# Substitutions in a minibinder for methylglyoxal synthase

Target, methylglyoxal synthase from Lysobacter: MSTTTAVSRRCVALIAHDSKKEALVEFARRHLAELARCEVVATQATAMLLRLRLGLDAVPMRPGPDGGDLQIAAKLAAGEISAVFFLRDVMVAQPHEADILALLRICDVCDVPYATNVATAWMLAQELFGRSESPEALRASDEAGESREPSGGPLGFQA

Starting binder: MKEFLKKLSKKELLAFMILAEARFEQFKKDNPGEENPEEKFKEHLRKKGMHKMEDIFEAYIELNQ

Folding the sequences together gives this model.
């Protein structure tokens, strides 16, 4: 509780099926400054890719059935993860589809926002990173953009 | 009960049971016709060294009795 905003680093999870890893890298590139200030948890393959392509240090999850899902579930339940970005490939049958659905159910139970596609990921990131400064920054952006009237946005995220 | 389980919050226990349920359902799909899928799944977890998941699964079964 004591240092919840000033020194606590947000933790976000970055996950992608193989065919979506390039989209995840591009997403991370566009938010690199913000992600560099976060604790980022990723699968081993994704963490290696983020380091190689972007120099972003992500904490790799344990591979396989032995620990990674349990570790993420514990972090979600403890309120330690602010958002989950899990870019899914629904066009290819995945051998771990039940594990994926369970992880998403856990996000729902723990009231943790998640995105499973690029469009939702951009919207979630805008709220997560753009709103961390002030509501006035968001309103100024709306005035400059003016193509649509997005909702004024909530003042902040709740994790 | 197990010391690990006693220290979990309600939300943690629920999250872990969601994981255990998902893995058990997958195990049943991978082993159709298994006479005693609960016991075989526990044996499977034990052989893989997944002792925390085994404890979670035992709690899950107990609550569903």
């Amino acid at each position: 509780m004591s240092t919840t905003t000033a020194v606590s680093r947000r933790c976000v999870a970055l996950i992608a099926h193989d065919s979506k890893k390039e989209a995840l890298v591009e997403f991370a590139r566009r938010h690199l400054a913000e992600l560099a200030r976060c604790e980022v948890v990723a699968t081993q393959a994704t963490a290696m890719l983020l380091r190689l392509r972007l120099g972003l240090d992500a904490v790799p999850m344990r591979p396989g059935p032995d620990g990674g899902d349990l570790q993420i579930a514990a972090k979600l339940a403890a309120g330690e993860i602010s958002a989950v970005f899990f870019l899914r490939d629904v066009m290819v049958a995945q051998p771990h589809e039940a594990d994926i659905l369970a992880l998403l159910r856990i996000c729902d139970v723990c009231d943790v926002p998640y995105a499973t596609n690029v469009a939702t990921a951009w919207m979630l990131a805008q709220e997560l990173f753009g709103r961390s400064e002030s509501p006035e920054a968001l309103r100024a952006s709306d005035e400059a953009g003016e193509s649509r009237e997005p909702s004024g946005g909530p003042l902040g995220f709740q994790a | 009960m197990k010391e690990f389980l006693k220290k979990l919050s309600k939300k943690e226990l629920l999250a872990f049971m969601i994981l255990a349920e998902a893995r058990f359902e997958q195990f049943k799909k991978d082993n159709p016709g298994e006479e005693n899928p609960e016991e075989k799944f526990k044996e499977h977890l034990r052989k893989k060294g997944m002792h925390k998941m085994e404890d979670i699964f035992e709690a899950y079964i107990e609550l569903n009795q």

All structures and outcomes here are computed predictions, unverified by measurement.

## Trial 1

The starting binder is our first template, meaning the best design so far. F16Y, L19Y, A22G and R23Y alter its second helix. Phe16 and Leu19 pack around target Leu70 and Ala73, Ala22 meets target Ala98, and Arg23 forms a salt bridge with target Asp69.

This set is predicted to underperform the template badly, with no reliable bound arrangement. The tyrosines may crowd the interface, while glycine may loosen the helix.

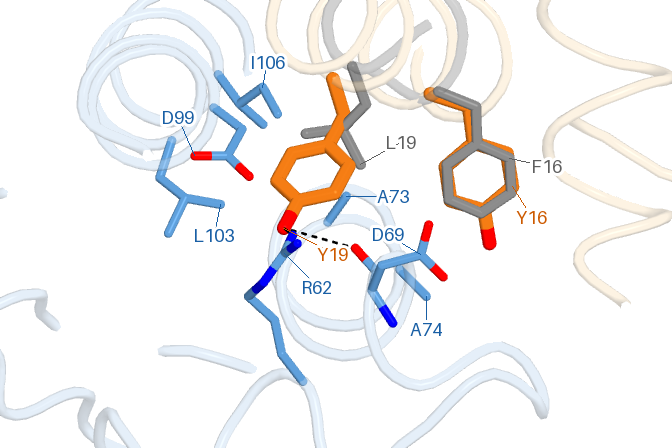
L19Y and F16Y near target Asp69, Ala73 and Ile106, with old side chains gray, new ones orange and target residues blue. Each close-up shows one of several predicted models, with close polar atoms joined by dashes; a bond that most other predictions lack is treated as absent in the text.

## Trial 2

A15H, E21A and A22V replace alanines resting on target Ile106 and Ala98, and a glutamate paired with target Arg105.

They leave a far weaker predicted binder, whose placement is uncertain. Alanine cannot keep the salt bridge, and histidine may be too large for position 15.

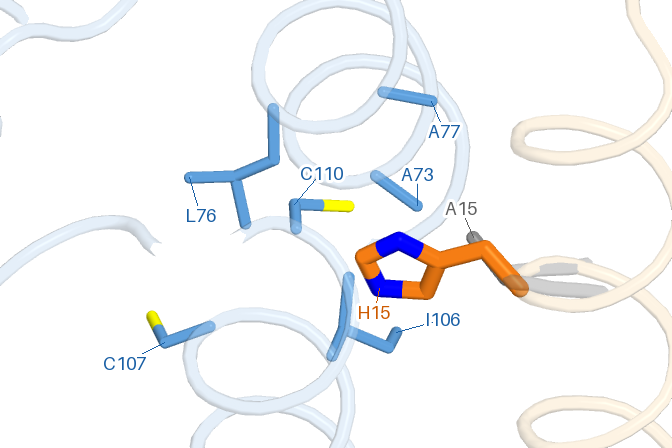
A15H, overlaid on the template's pose, near target Ala73, Ile106 and Cys110.

## Trial 3

E12M, R23M, Q26L and K48M make polar positions nonpolar. Glu12 contacts target Ala77 and Arg23 pairs with target Asp69, while Gln26 and Lys48 graze target Ala98 and Pro65, respectively.

Put simply, the binder is expected to stick far less tightly. No dependable pose emerges; added hydrophobicity may be poor compensation for Arg23's salt bridge.

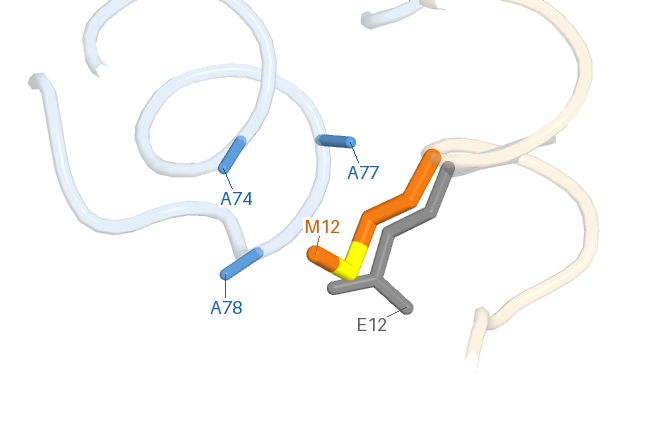
E12M, overlaid on the template's pose, near target Ala74, Ala77 and Ala78.

## Trial 4

E21K, M50V and K52A change the binder's partners for target Arg105, Pro65 and Leu70, respectively.

If we introduce them, we see much looser predicted binding and no convincing complex. One plausible cause is repulsion between Lys21 and target Arg105.

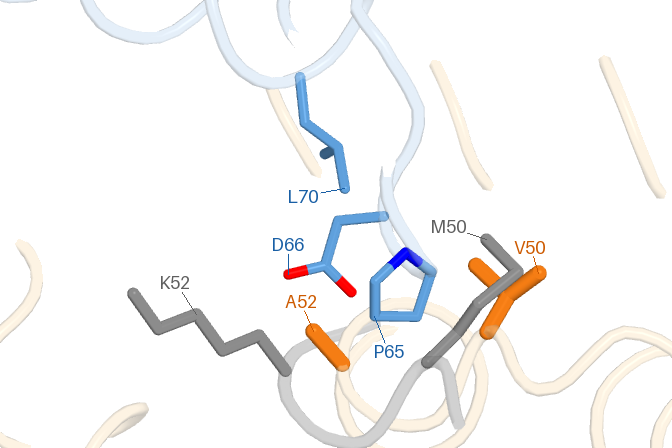
M50V and K52A near target Pro65, Asp66 and Leu70.

## Trial 5

I18E, E21Q and I56L come next. Ile18 lies against target Ala102, Arg105 and Ile106, Glu21 pairs with that arginine, and Ile56 brushes target Leu70.

This variant's modelled hold is much weaker, and its contacts are unresolved. Burying a charge at position 18 is probably costly, as is neutralizing Glu21.

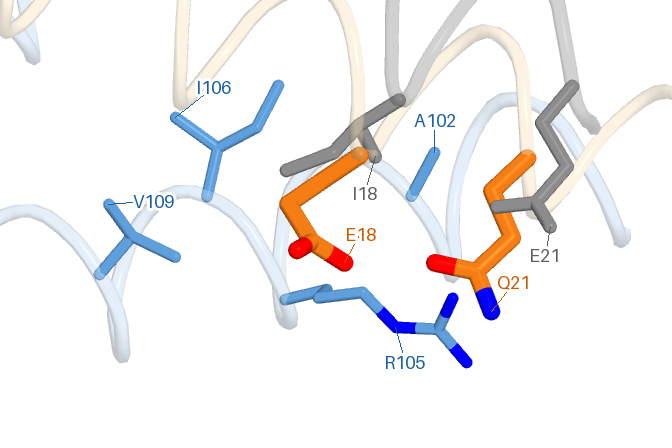
I18E and E21Q near target Ala102, Arg105 and Ile106.

## Trial 6

K11E reverses a charge beside target Ala77 and Cys110, while A15W and A22I enlarge the alanines touching target Ile106 and Ala98.

The set falls far below the template in predicted binding and cannot be placed reliably. As in trial 2, positions 15 and 22 may lack room, though neither is tested alone.

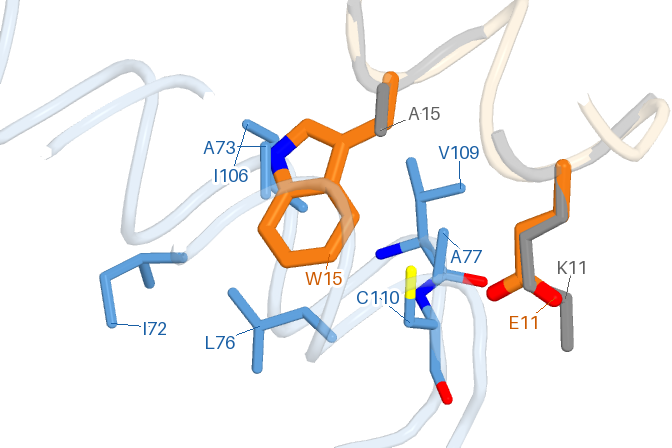
A15W and K11E, overlaid on the template's pose, near target Ala77, Ile106 and Cys110.

## Trial 7

K11V and E12M alter two neighbours of target Ala77, and R23F replaces the partner of target Asp69.

The result is a much weaker predicted binder without a settled pose. Phenylalanine cannot pair with aspartate, which again suggests that the salt bridge matters.

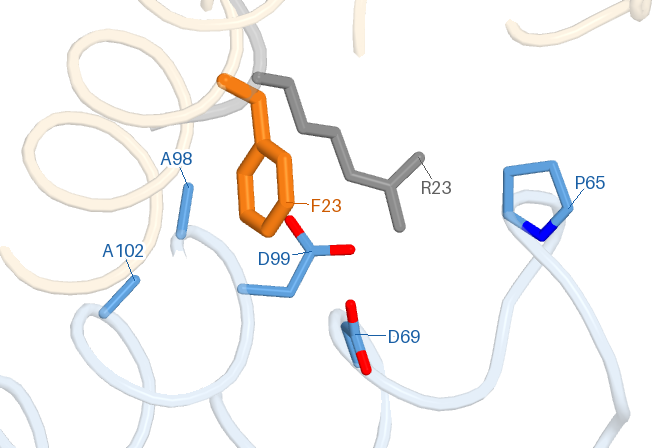
R23F, overlaid on the template's pose, near target Pro65, Asp69 and Asp99.

## Trial 8

Among K28L, M50A and L63A, only the loop residue Met50 starts with a steady contact, against target Pro65.

These substitutions make the binder stick more tightly in the model, and the variant becomes the template. Ala50 keeps the proline contact. Its small side chain may let the loop settle closer, although the other substitutions could contribute through the fold.

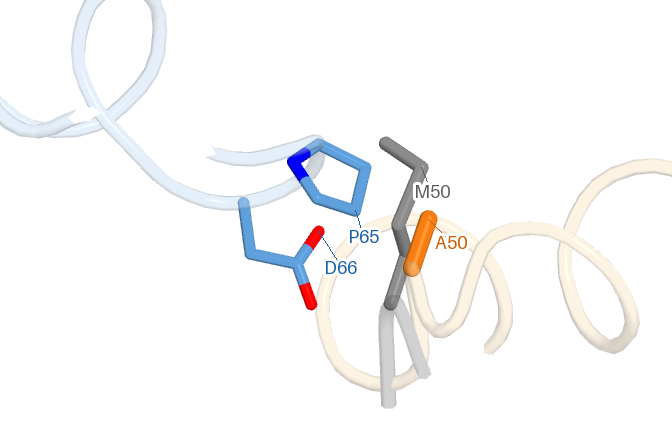
M50A near target Pro65 and Asp66.

## Trial 9

L19M, Q26D and G49E follow. Leu19 sits among target Asp69, Leu70, Ala73 and Ile106, Gln26 meets target His96, and Gly49 skims target Pro65 and Asp66.

Introducing them loosens predicted binding. Met19 trades target Ala73 for target Ala102 and Leu103, and Glu49 remains peripheral. Asp26 keeps the histidine contact but lies near target Asp99, so repulsion may add to altered packing.

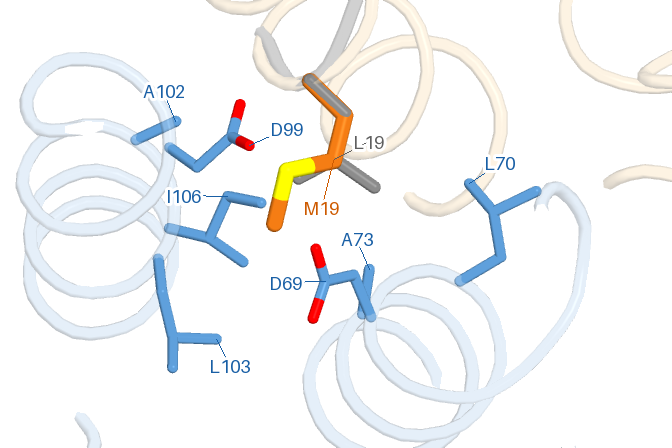
L19M among target Leu70, Ala73, Ala102, Leu103 and Ile106.

## Trial 10

K11L changes the lysine against target Ala77 and Cys110, K48Q the one against target Pro65, and Y60W a residue without steady target contact.

The variant's predicted hold is stronger, making it the new template. Leu11 keeps both contacts, Gln48 only grazes the proline, and Trp60 stays off the interface. Leucine plausibly suits that nonpolar patch better than lysine, but its contribution is not isolated.

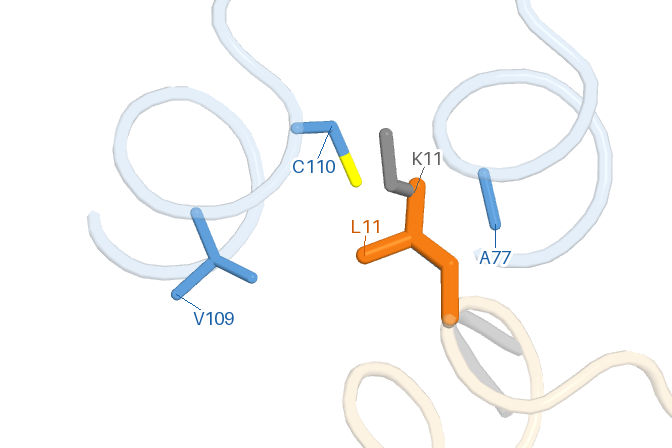
K11L near target Ala77, Val109 and Cys110.

## Trial 11

R23D, A50Q and H51R affect one region. Arg23 pairs with target Asp69 and hydrogen-bonds to the backbone of target Pro65. Ala50 rests on that proline, and His51 makes a backbone hydrogen bond to target Asp66.

This set is predicted to trail the template by far, with no trustworthy pose. Asp23 probably turns attraction to target Asp69 into repulsion.

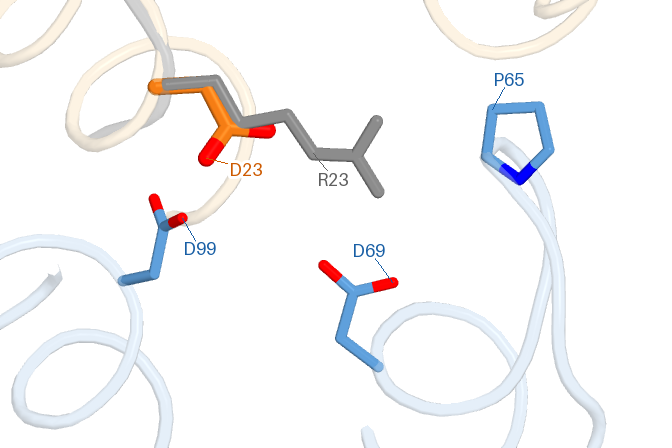
R23D, overlaid on the template's pose, near target Pro65, Asp69 and Asp99.

## Trial 12

L11V, I18V and K52R are chemically conservative. Leu11 covers target Ala77 and Cys110, Ile18 covers target Ala102, Arg105, Ile106 and Val109, and Lys52 makes a backbone hydrogen bond to target Asp66.

They leave a far weaker predicted binder with no clear placement. Valine may be too short to fill these sites, and it favors helices less.

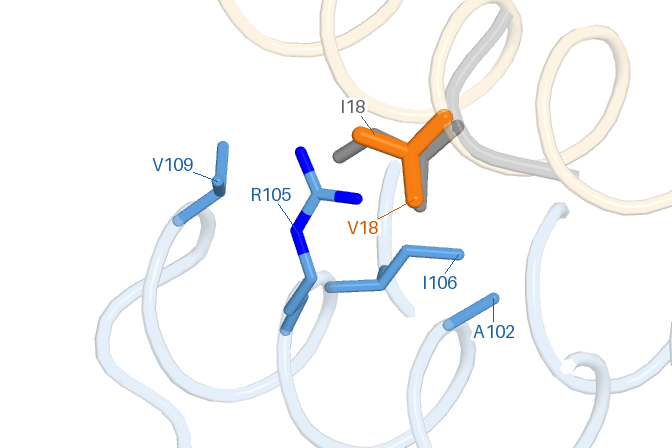
I18V near target Ala102, Arg105, Ile106 and Val109.

## Trial 13

E21D shortens the partner of target Arg105, while Q48L and A50V change a light and a firmer contact with target Pro65.

In short, the binder is expected to stick much less tightly. Asp21 keeps the salt bridge, but Leu48 loses the proline and Val50 only brushes it. The hydrogen bonds from Arg23 to target Pro65, and from His51 and Lys52 to target Asp66, disappear. This suggests that the binder's loop is displaced, perhaps by the branched valine.

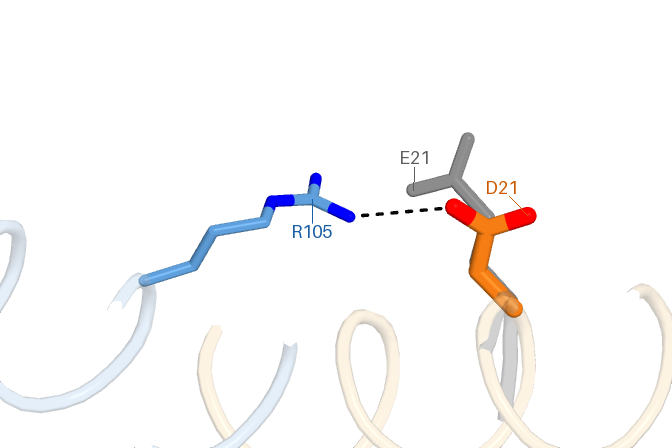
E21D beside target Arg105.

## Trial 14

Of S9P, E12T, E34V and K40R, only E12T alters a steady contact, that with target Ala77.

With these introduced, predicted binding tightens, and the variant becomes the template. Thr12 touches the alanine only lightly, and the others remain off the interface. The contacts do not explain the gain.

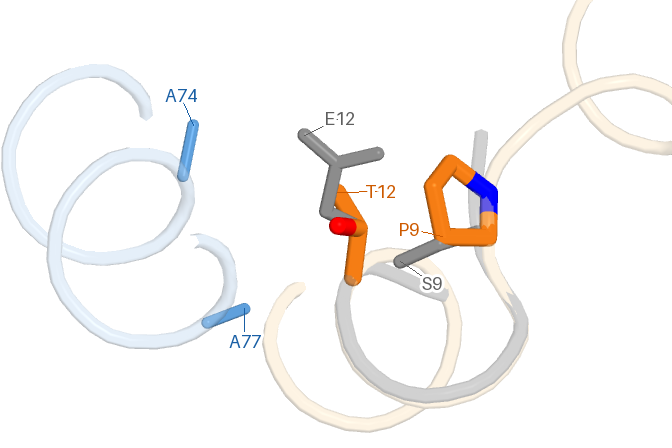
E12T and S9P with target Ala74 and Ala77.

## Trial 15

F16E replaces the ring lying on target Leu70, Ala73 and Ala74. Alongside it, E21Q, Q48L and K52L change the partners of target Arg105, Pro65 and Asp66.

The computed hold is far weaker, and no reliable complex emerges. A carboxylate probably suits the nonpolar patch poorly, and Gln21 cannot form a salt bridge.

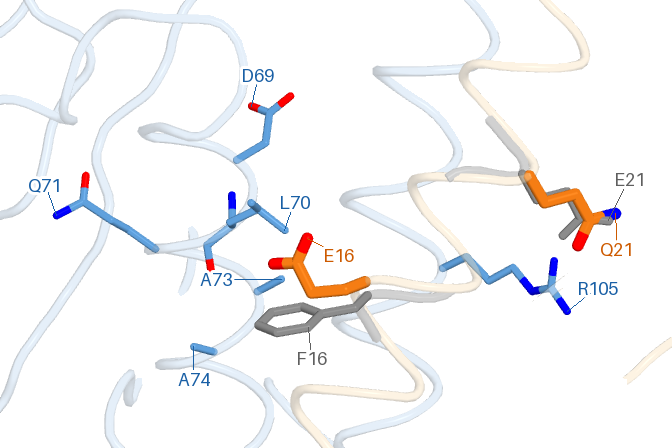
F16E and E21Q, overlaid on the template's pose, near target Leu70, Ala73 and Arg105.

## Trial 16

I18M, R23E and A50R alter the isoleucine against target Ala102, Arg105 and Ile106, the arginine paired with target Asp69, and the alanine on target Pro65.

This set is predicted to underperform the template greatly, leaving the pose uncertain. Glu23 probably repels the aspartate, and Arg50 may crowd the loop.

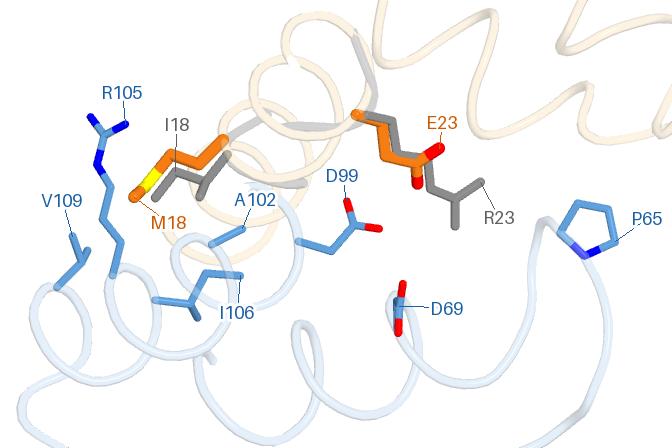
I18M and R23E, overlaid on the template's pose, near target Asp69, Arg105 and Ile106.

## Trial 17

L11F and T12M enlarge residues beside target Ala77, while G49K and A50S alter the loop touching target Pro65.

Together they yield a much weaker predicted binder. Met12 packs against target Ala74 and Ala77, but Phe11 loses target Cys110, and Lys49 and Ser50 make only glancing contacts. Poorer fit at position 11 and in the loop may outweigh the added packing.

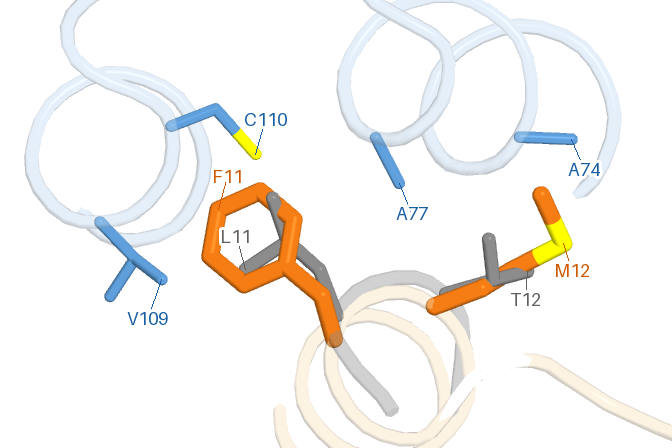
L11F and T12M near target Ala74, Ala77 and Cys110.

## Trial 18

L5V, L11K, F16H and Q48M are combined here. Leu5 has no steady target contact, Leu11 meets target Ala77 and Cys110, Phe16 covers target Leu70, Ala73 and Ala74, and Gln48 rests on target Pro65.

Put simply, the binder is predicted to stick less tightly. Lys11 and Met48 keep their positions' contacts. His16 retains target Leu70 and hydrogen-bonds to its backbone, but loses both alanines. Elsewhere, Thr12 and Ala15 gain packing, Leu14 loses target Val109, and Lys52 nears target Arg62. Lost nonpolar contact and repulsion may outweigh the gains.

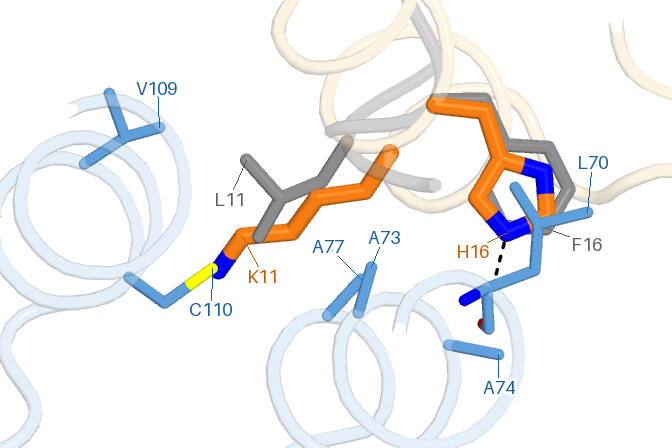
F16H and L11K near target Leu70, Ala73, Ala77 and Cys110.

## What this target wants from a binder

The best design comes from trial 14: MKEFLKKLPKLTLLAFMILAEARFEQFLKDNPGVENPEERFKEHLRKQGAHKMEDIFEAWIEANQ

It carries S9P, K11L, E12T, K28L, E34V, K40R, K48Q, M50A, Y60W and L63A. It is predicted to bind far better than the start, with a confidently modelled interface.

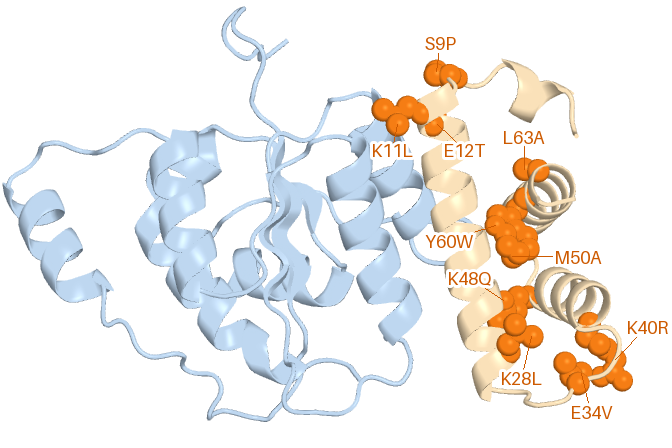
The final complex, with the target pale blue, the binder pale orange and side chains that differ from the start as orange spheres.

The predictions favor a nonpolar face on the binder's second helix. Leu11 and Leu14 cover target Ala77, Cys110 and Val109, while a small Ala15 meets target Ile106. Phe16, Ile18 and Leu19 supply larger hydrophobic side chains around target Leu70, Ala73 and Ile106. Two salt bridges flank this face, Glu21 to target Arg105 and Arg23 to target Asp69.

They also favor a compact Ala50 which, with Gln48, rests on target Pro65. Just beyond it, binder residues 51 to 53 make backbone hydrogen bonds to target Asp66, and the nonpolar Met53 and Ile56 lie against target Leu70.

Because substitutions always come in groups, preferences at single positions remain inferences. With that caution, the predictions argue against enlarging binder positions 15 and 22, placing polar residues at 16 or 18, shortening 11 and 18 to valine, removing or reversing the charges at 21 and 23, or putting anything larger than alanine at 50.